Researcher: The target is an EfeO-type cupredoxin-like domain-containing protein from Actinomycetes.

Target sequence: MTPHPRTLLPAVCAAALLAAACGGQPAAPGAITVQASDTVCTLSATSAPAGTVRFDITNTGSQVTEFYLYGEGDQIIGEVENIGPGLTRTLIADVPQAGRYTTACKPGMRGEGIRGEFTVTG

Starting nanobody: QVQLQESGGGLVQAGGSLRLSCAASGSNLDDTFVTWYRQAPGKQREWVATMEDETDFWYASSVEGRFTLSRDNAKNTVYLQMNSLKPEDTAVYYCNLTRDIGAYWGQGTQVTVSS

Computed backbone of the complex, before any changes:
């Protein structure tokens, strides 16, 4: 007879634990949360390894906002616009080159934004 | 000039329902976010729900499944249907309308949920 339910639990029911992991787990490794208010732009981390970088931007303010990742000379590497109050939107950016970058939240979708230094490591 | 008027607040027993209205004048609702916030005594203002245009709705986890957004374009009005109300829902509720630039606020409507 194949193993009883307890043995099945160690080998097969591990998939059920993965489903539970989706329902309230911390953000995946390498995901950076951005708290974008009308006056601040706060990242959970200001660096990431080169490659694919994920930002999850939550608008905690009362104006429509947007989020940018800039390279040198404000070259746009990635952007998410039209983020309504209370909403979370995702930016997935490919950043293969290590170096210094700039993040910006733009509440009211105007101006230079609330900027911060962002370091991509090799 | 954009003006917002909330209505529909009041006193209700726990488990009851209320429907809040946010009537807009000076703007239609196209290409807008209409957002409900609430503020309980001694607490920070808290996001409740957001409507983007007429088809996209988001809710705070504390109200999801109990509160529902809708709108009536002919009346230029957004509704917040609040079911299964709890004492923790007691607050002044505000609607907010945002477009590309600018945010507009109503005066608020009091909701009181007795236990």
């Amino acid at each position: 007879m194949t193993p009883h339910p307890r043995t099945l639990l160690p080998a097969v029911c591990a998939a059920a634990l993965l489903a539970a992991a989706c329902g309230g787990q911390p953000a995946a490794p390498g995901a950076i949360t951005v708290q974008a208010s009308d006056t601040v732009c706060t990242l959970s981390a200001t660096s990431a390894p080169a490659g694919t970088v994920r930002f999850d931007i939550t608008n905690t303010g009362s104006q429509v906002t947007e989020f940018y990742l800039y390279g040198e000379g404000d070259q746009i590497i990635g952007e998410v616009e039209n983020i309504g109050p209370g909403l979370t939107r995702t930016l997935i950016a490919d950043v293969p080159q290590a170096g210094r970058y700039t993040t910006a939240c733009k509440p009211g979708m105007r101006g230079e934004g609330i900027r911060g230094e962002f370091t991509v490591t090799g | 000039q954009v003006q917002l008027q909330e209505s529909g607040g009041g006193l209700v027993q726990a488990g009851g329902s209320l429907r809040l209205s946010c009537a807009a004048s000076g703007s239609n609702l196209d290409d807008t976010f209409v957002t409900w916030y609430r503020q309980a005594p001694g607490k920070q203002r808290e996001w409740v729900a957001t409507m983007e245009d007429e088809t996209d709705f988001w809710y705070a986890s504390s109200v999801e499944g109990r509160f529902t957004l809708s709108r009536d374009n002919a009346k230029n009005t957004v509704y917040l249907q609040m079911n299964s109300l709890k004492p923790e829902d007691t607050a002044v509720y505000y609607c907010n309308l945002t477009r590309d630039i600018g945010a507009y606020w109503g005066q608020g409507t009091q909701v009181t949920v007795s236990s």

Modeller: All the structures and outcomes here are computed, not measured in an experiment.

Researcher: Numbering each chain sequentially, what do the binder replacements W58Y in CDR2 and T98L and I101R in CDR3 do?

Modeller: They are predicted to improve binding, and this variant becomes the template for further replacements. T98 only grazes the target, whereas the larger, nonpolar leucine rests against target Q63, V64 and P85. Y58 keeps the tryptophan's contact with target L87, and a shift in pose brings binder W47 onto target P85. I101 skims target G108, while arginine sits near the like charge of target R110. Better packing may explain the gain, though no replacement is tested alone.

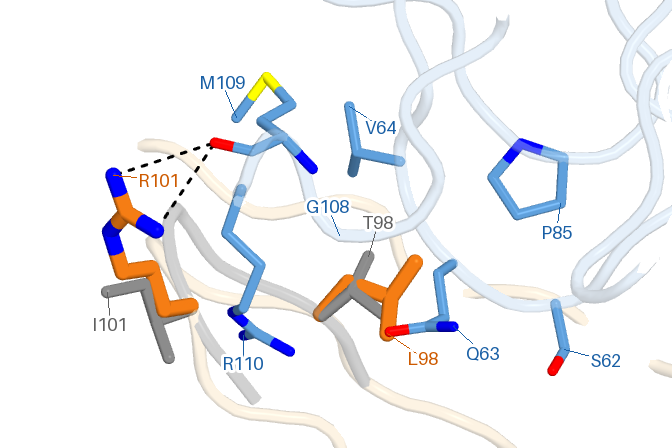
T98L and I101R near target V64, P85 and R110, overlaid on the new pose, with old side chains gray, new ones orange and target residues blue. These views use one predicted model apiece and draw its polar contacts as dashes; the text counts only contacts that most of the models share.

Researcher: What about T35S in CDR1, with Y58R and L98V?

Modeller: That variant comes out far behind in the prediction, with no reliable placement on the target. In the template, T35 brushes target P85, Y58 lies against target L87, and L98 covers target Q63, V64 and P85. Shortening two side chains and putting a charge beside a leucine could weaken this largely nonpolar fit.

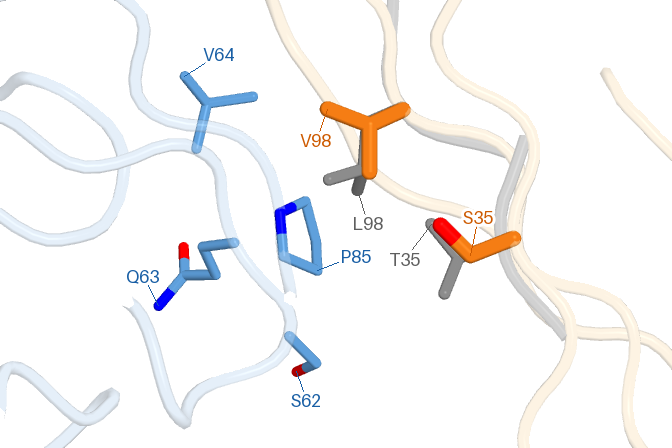
L98V and T35S on the template's pose, beside target S62, Q63, V64 and P85.

Researcher: And E52D in CDR2 with A103Q in CDR3?

Modeller: The pair comes out ahead in the prediction and is carried forward. Glutamine reaches target S62 with a hydrogen bond, where alanine has no lasting contact. The shorter D52 gives up the glutamate's salt bridge to target R89, but the pose moves and binder D53 gains a hydrogen bond to target N82. The new bonds may outweigh that loss.

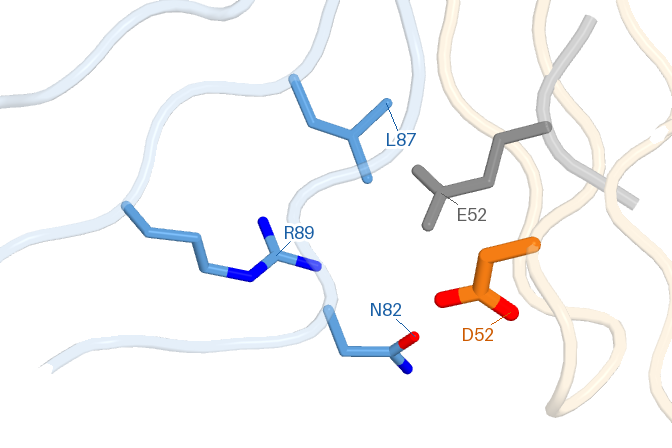
E52D with target N82, L87 and R89.

Researcher: How do F33W in CDR1 and T50S in CDR2 fare?

Modeller: They are predicted to impair binding severely, and no dependable pose emerges. The template's F33 sits against target V64, N82 and G84, where tryptophan may be too bulky. Its T50 hydrogen-bonds to the backbone of target P85 and touches target L87. Serine keeps the hydroxyl but lacks the methyl group that probably helps this packing.

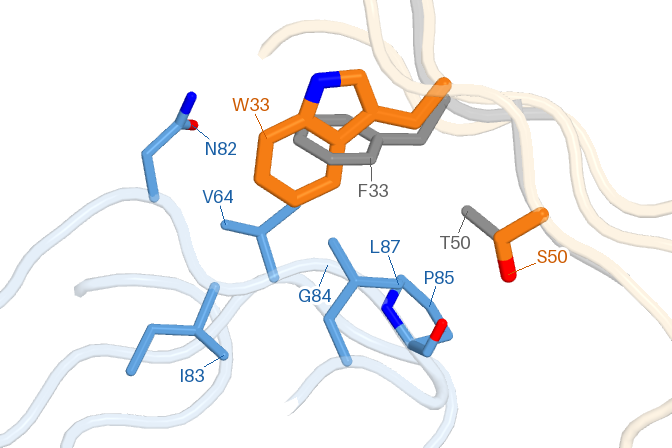
F33W and T50S on the template's pose, near target V64, N82, G84, P85 and L87.

Researcher: What happens with F57W in CDR2 and R101N?

Modeller: The variant falls far behind in the prediction and cannot be placed with confidence. F57 has no stable contact to lose. R101, although still near target R110, hydrogen-bonds to the backbone of target M109 in this template, and asparagine may be too short to do so.

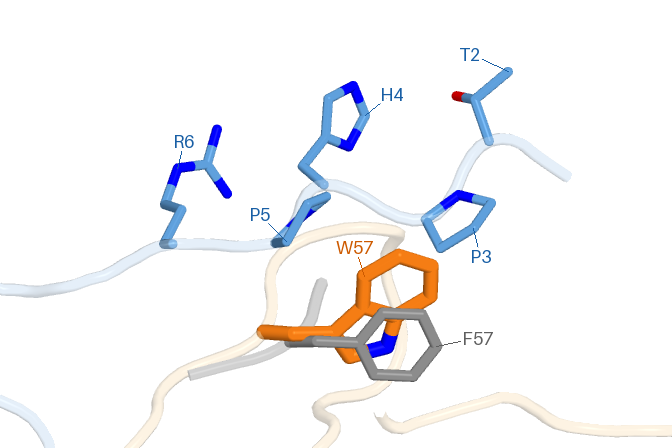
F57W on the template's pose, with target residues T2 to R6.

Researcher: What about N28S and F33I, both in CDR1?

Modeller: These are predicted to improve binding and give the new template. Position 28 stays off the target. The compact, branched I33 rests on target L87, leaving the phenylalanine's site by target V64, N82 and G84. As the binder shifts, its T35 meets target P85, and its framework residues Y37 and W47 engage target S62. Binder D53 and Y58 lose hydrogen bonds to target N82 and R89, respectively, and binder L98 leaves target Q63. The smaller side chain may let the whole interface settle differently.

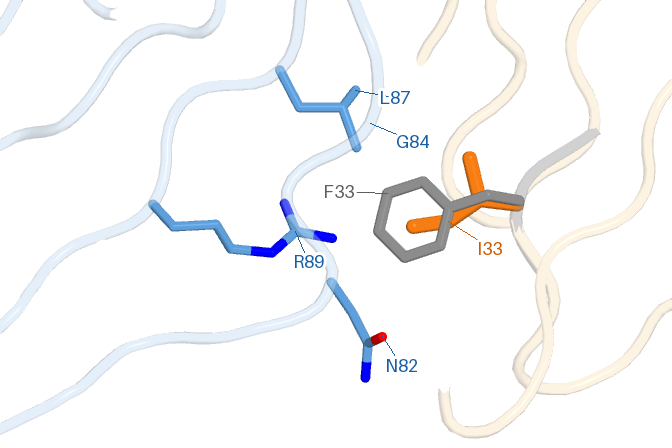
F33I overlaid on the new pose, with target N82, G84, L87 and R89.

Researcher: And T50Y with R101Q?

Modeller: The prediction puts this pair far behind, without a trustworthy pose. In the template, R101 now forms salt bridges with target E66 and E81, lies along target E81 and M109, and makes backbone-mediated hydrogen bonds with target N82 and M109. Neutral glutamine cannot supply that charge pairing. Tyrosine may also crowd the spot where T50 meets target P85 and L87.

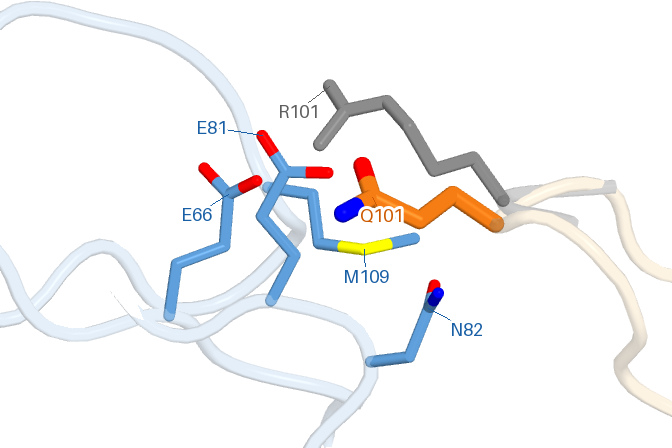
R101Q on the template's pose, among target E66, E81, N82 and M109.

Researcher: What do I33M and the CDR3 replacement D100S do?

Modeller: They are predicted to impair binding greatly, leaving the binder's position uncertain. Flexible methionine may fit target L87 less well than I33 does. D100 only grazes target N82, so its contacts do little to explain a loss this large.

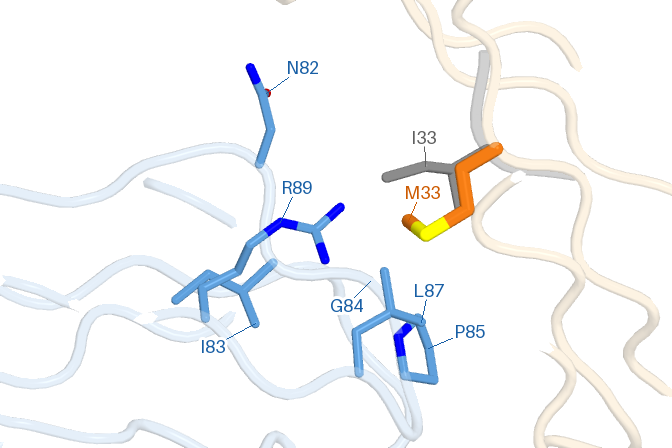
I33M on the template's pose, near target N82, P85, L87 and R89.

Researcher: How about T32N in CDR1 and T55G in CDR2?

Modeller: This variant comes out ahead in the prediction and becomes the template. Neither position has a lasting target contact, before or after. The salt bridge to target R89 passes from binder D52, which has regained it in the preceding template, to binder D53. Glycine might help the loop adjust, but the contacts leave the cause open.

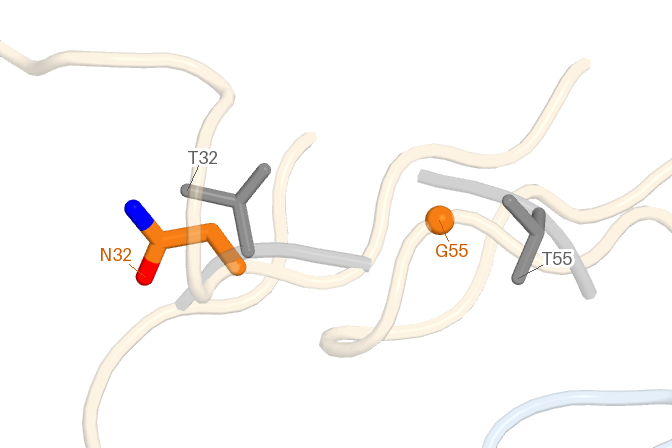
T55G and T32N, with no target residue near enough to draw.

Researcher: What follows from D53S in CDR2 with L98K?

Modeller: Predicted binding is badly impaired, and there is no reliable pose. Serine removes the charge that pairs with target R89. Lysine brings a charge to where L98 nestles against target V64 and N82, which is probably costly to bury. Either could be responsible.

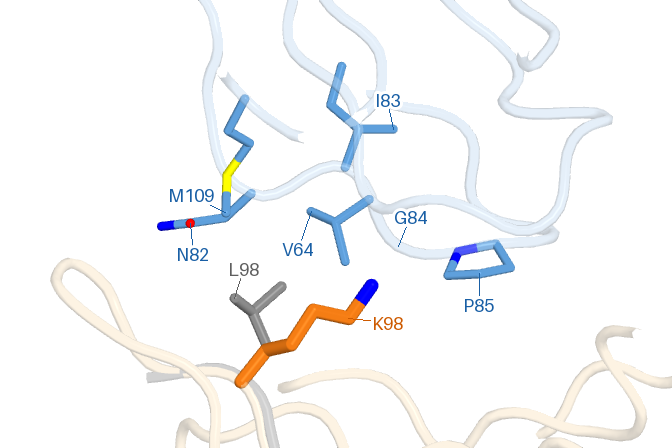
L98K on the template's pose, near target V64, N82, P85 and M109.

Researcher: And R101D with Q103T?

Modeller: They come out far behind in the prediction. Neither new residue holds a contact with the target. Q103 only skims target V64 and M109, so the likelier cause is losing the arginine's network and offering a negative charge to the acidic target residues E66 and E81.

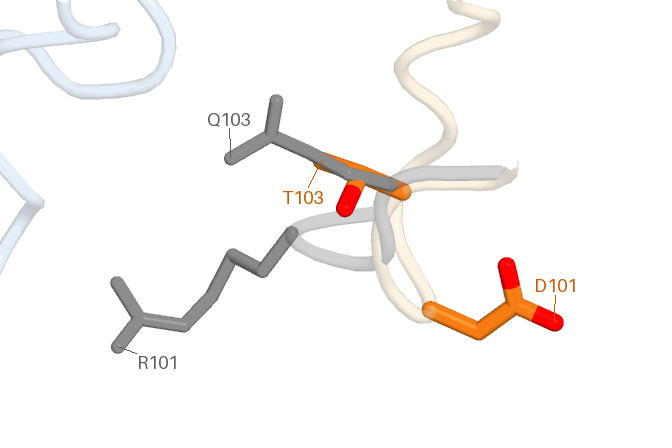
R101D and Q103T overlaid on the new pose, with no target residue near enough to draw.

Researcher: What about L98D with R101N?

Modeller: This is predicted to impair binding sharply, with no convincing placement. Aspartate is a poor substitute for leucine against the nonpolar target V64, and asparagine lacks the arginine's reach and charge for target E66 and E81. Both may contribute.

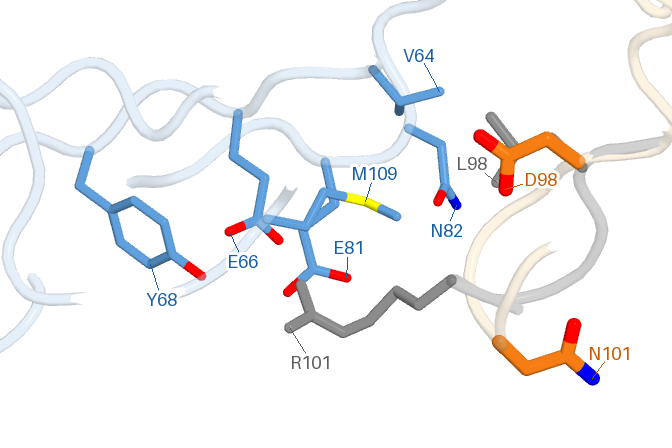
R101N and L98D on the template's pose, near target V64, E66, E81, N82 and M109.

Researcher: How does the combination of T35S, D52G and L98F fare?

Modeller: It lands far behind in the prediction. S35 and G52 keep only glancing contact with target P85 and L87, respectively, where their predecessors sit snugly. F98 still meets target V64 but trades target N82 for M109. The pose shifts, moving binder I33 from target L87 to V64, N82 and G84, and binder Y37 loses its packing against target S62 and P85. The larger ring and the trimmed side chains may together unseat the binder.

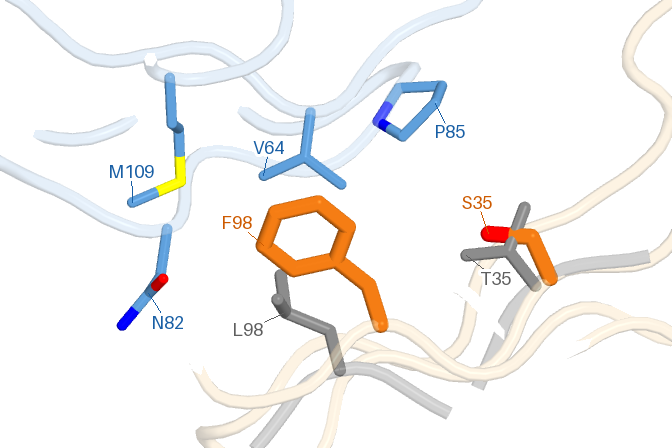
L98F and T35S with target V64, N82, P85 and M109.

Researcher: And D52G with Y58N?

Modeller: The variant comes out about level in the prediction, so the template stays. Both positions give up their packing against target L87, but N58 touches target G86 and hydrogen-bonds to its backbone. In the altered pose, binder E54 and D56 form salt bridges with target R89, while binder Y37 and W47 lose some contacts. These gains and losses appear to cancel.

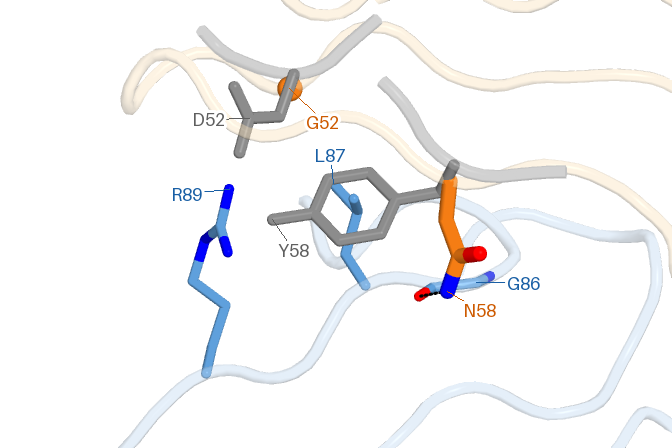
Y58N and D52G with target G86, L87 and R89.

Researcher: What do D52I and Q103S do?

Modeller: They are predicted to impair binding heavily, and the pose is unresolved. D52 lies against target L87, and a branched isoleucine might distort the loop there. Q103 only brushes target V64 and M109, so the contacts offer no clear explanation.

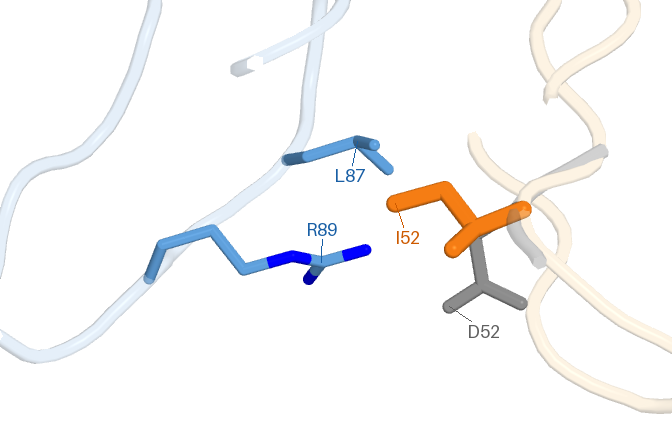
D52I on the template's pose, beside target L87 and R89.

Researcher: What about I33R, Y58I and Q103L together?

Modeller: That variant comes out far behind in the prediction, with no credible pose. I33 and Y58 both lean on target L87, so adding a charge at one and removing the ring at the other may spoil that nonpolar patch. The effect of leucine at the lightly engaged position 103 cannot be separated out.

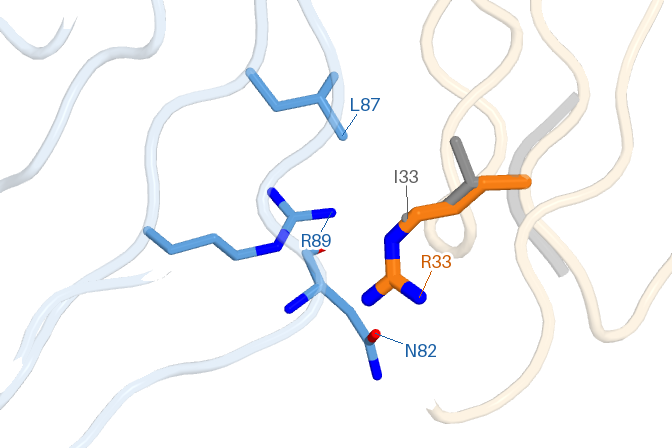
I33R on the template's pose, near target N82, L87 and R89.

Researcher: Which design is best overall?

Modeller: The template carrying N28S, T32N, F33I, E52D, T55G, W58Y, T98L, I101R and A103Q. It comes out far ahead of the starting nanobody in the prediction, and its interface is modelled with confidence.

Final sequence: QVQLQESGGGLVQAGGSLRLSCAASGSSLDDNIVTWYRQAPGKQREWVATMDDEGDFYYASSVEGRFTLSRDNAKNTVYLQMNSLKPEDTAVYYCNLLRDRGQYWGQGTQVTVSS

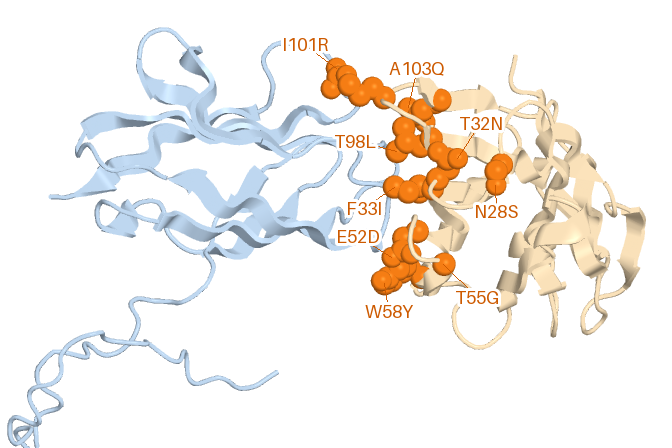
The whole final complex, with the target pale blue, the binder pale orange and side chains that differ from the start as orange spheres.

Researcher: What does this target want from a binder?

Modeller: The predictions favor close packing around target V64, P85 and L87, with complementary charges nearby. In CDR3, that means leucine at 98 against target V64 and N82, and arginine at 101 reaching target E66 and E81. Around target L87, they favor a compact hydrophobic residue at binder position 33 and threonine at 50, which also bonds to the backbone of target P85. Binder T35, Y37 and W47 complete the packing on that proline, with the aromatic pair also holding target S62.

An acidic CDR2 residue facing target R89 appears useful, though its position can vary, and binder D52 and Y58 can change together to glycine and asparagine at little predicted cost. The predictions disfavor variants that put a charge at binder position 33 or 98, enlarge 33, resize 50 or 98, trim 35, or remove the arginine at 101. Those replacements all come alongside others, so each individual preference remains an inference.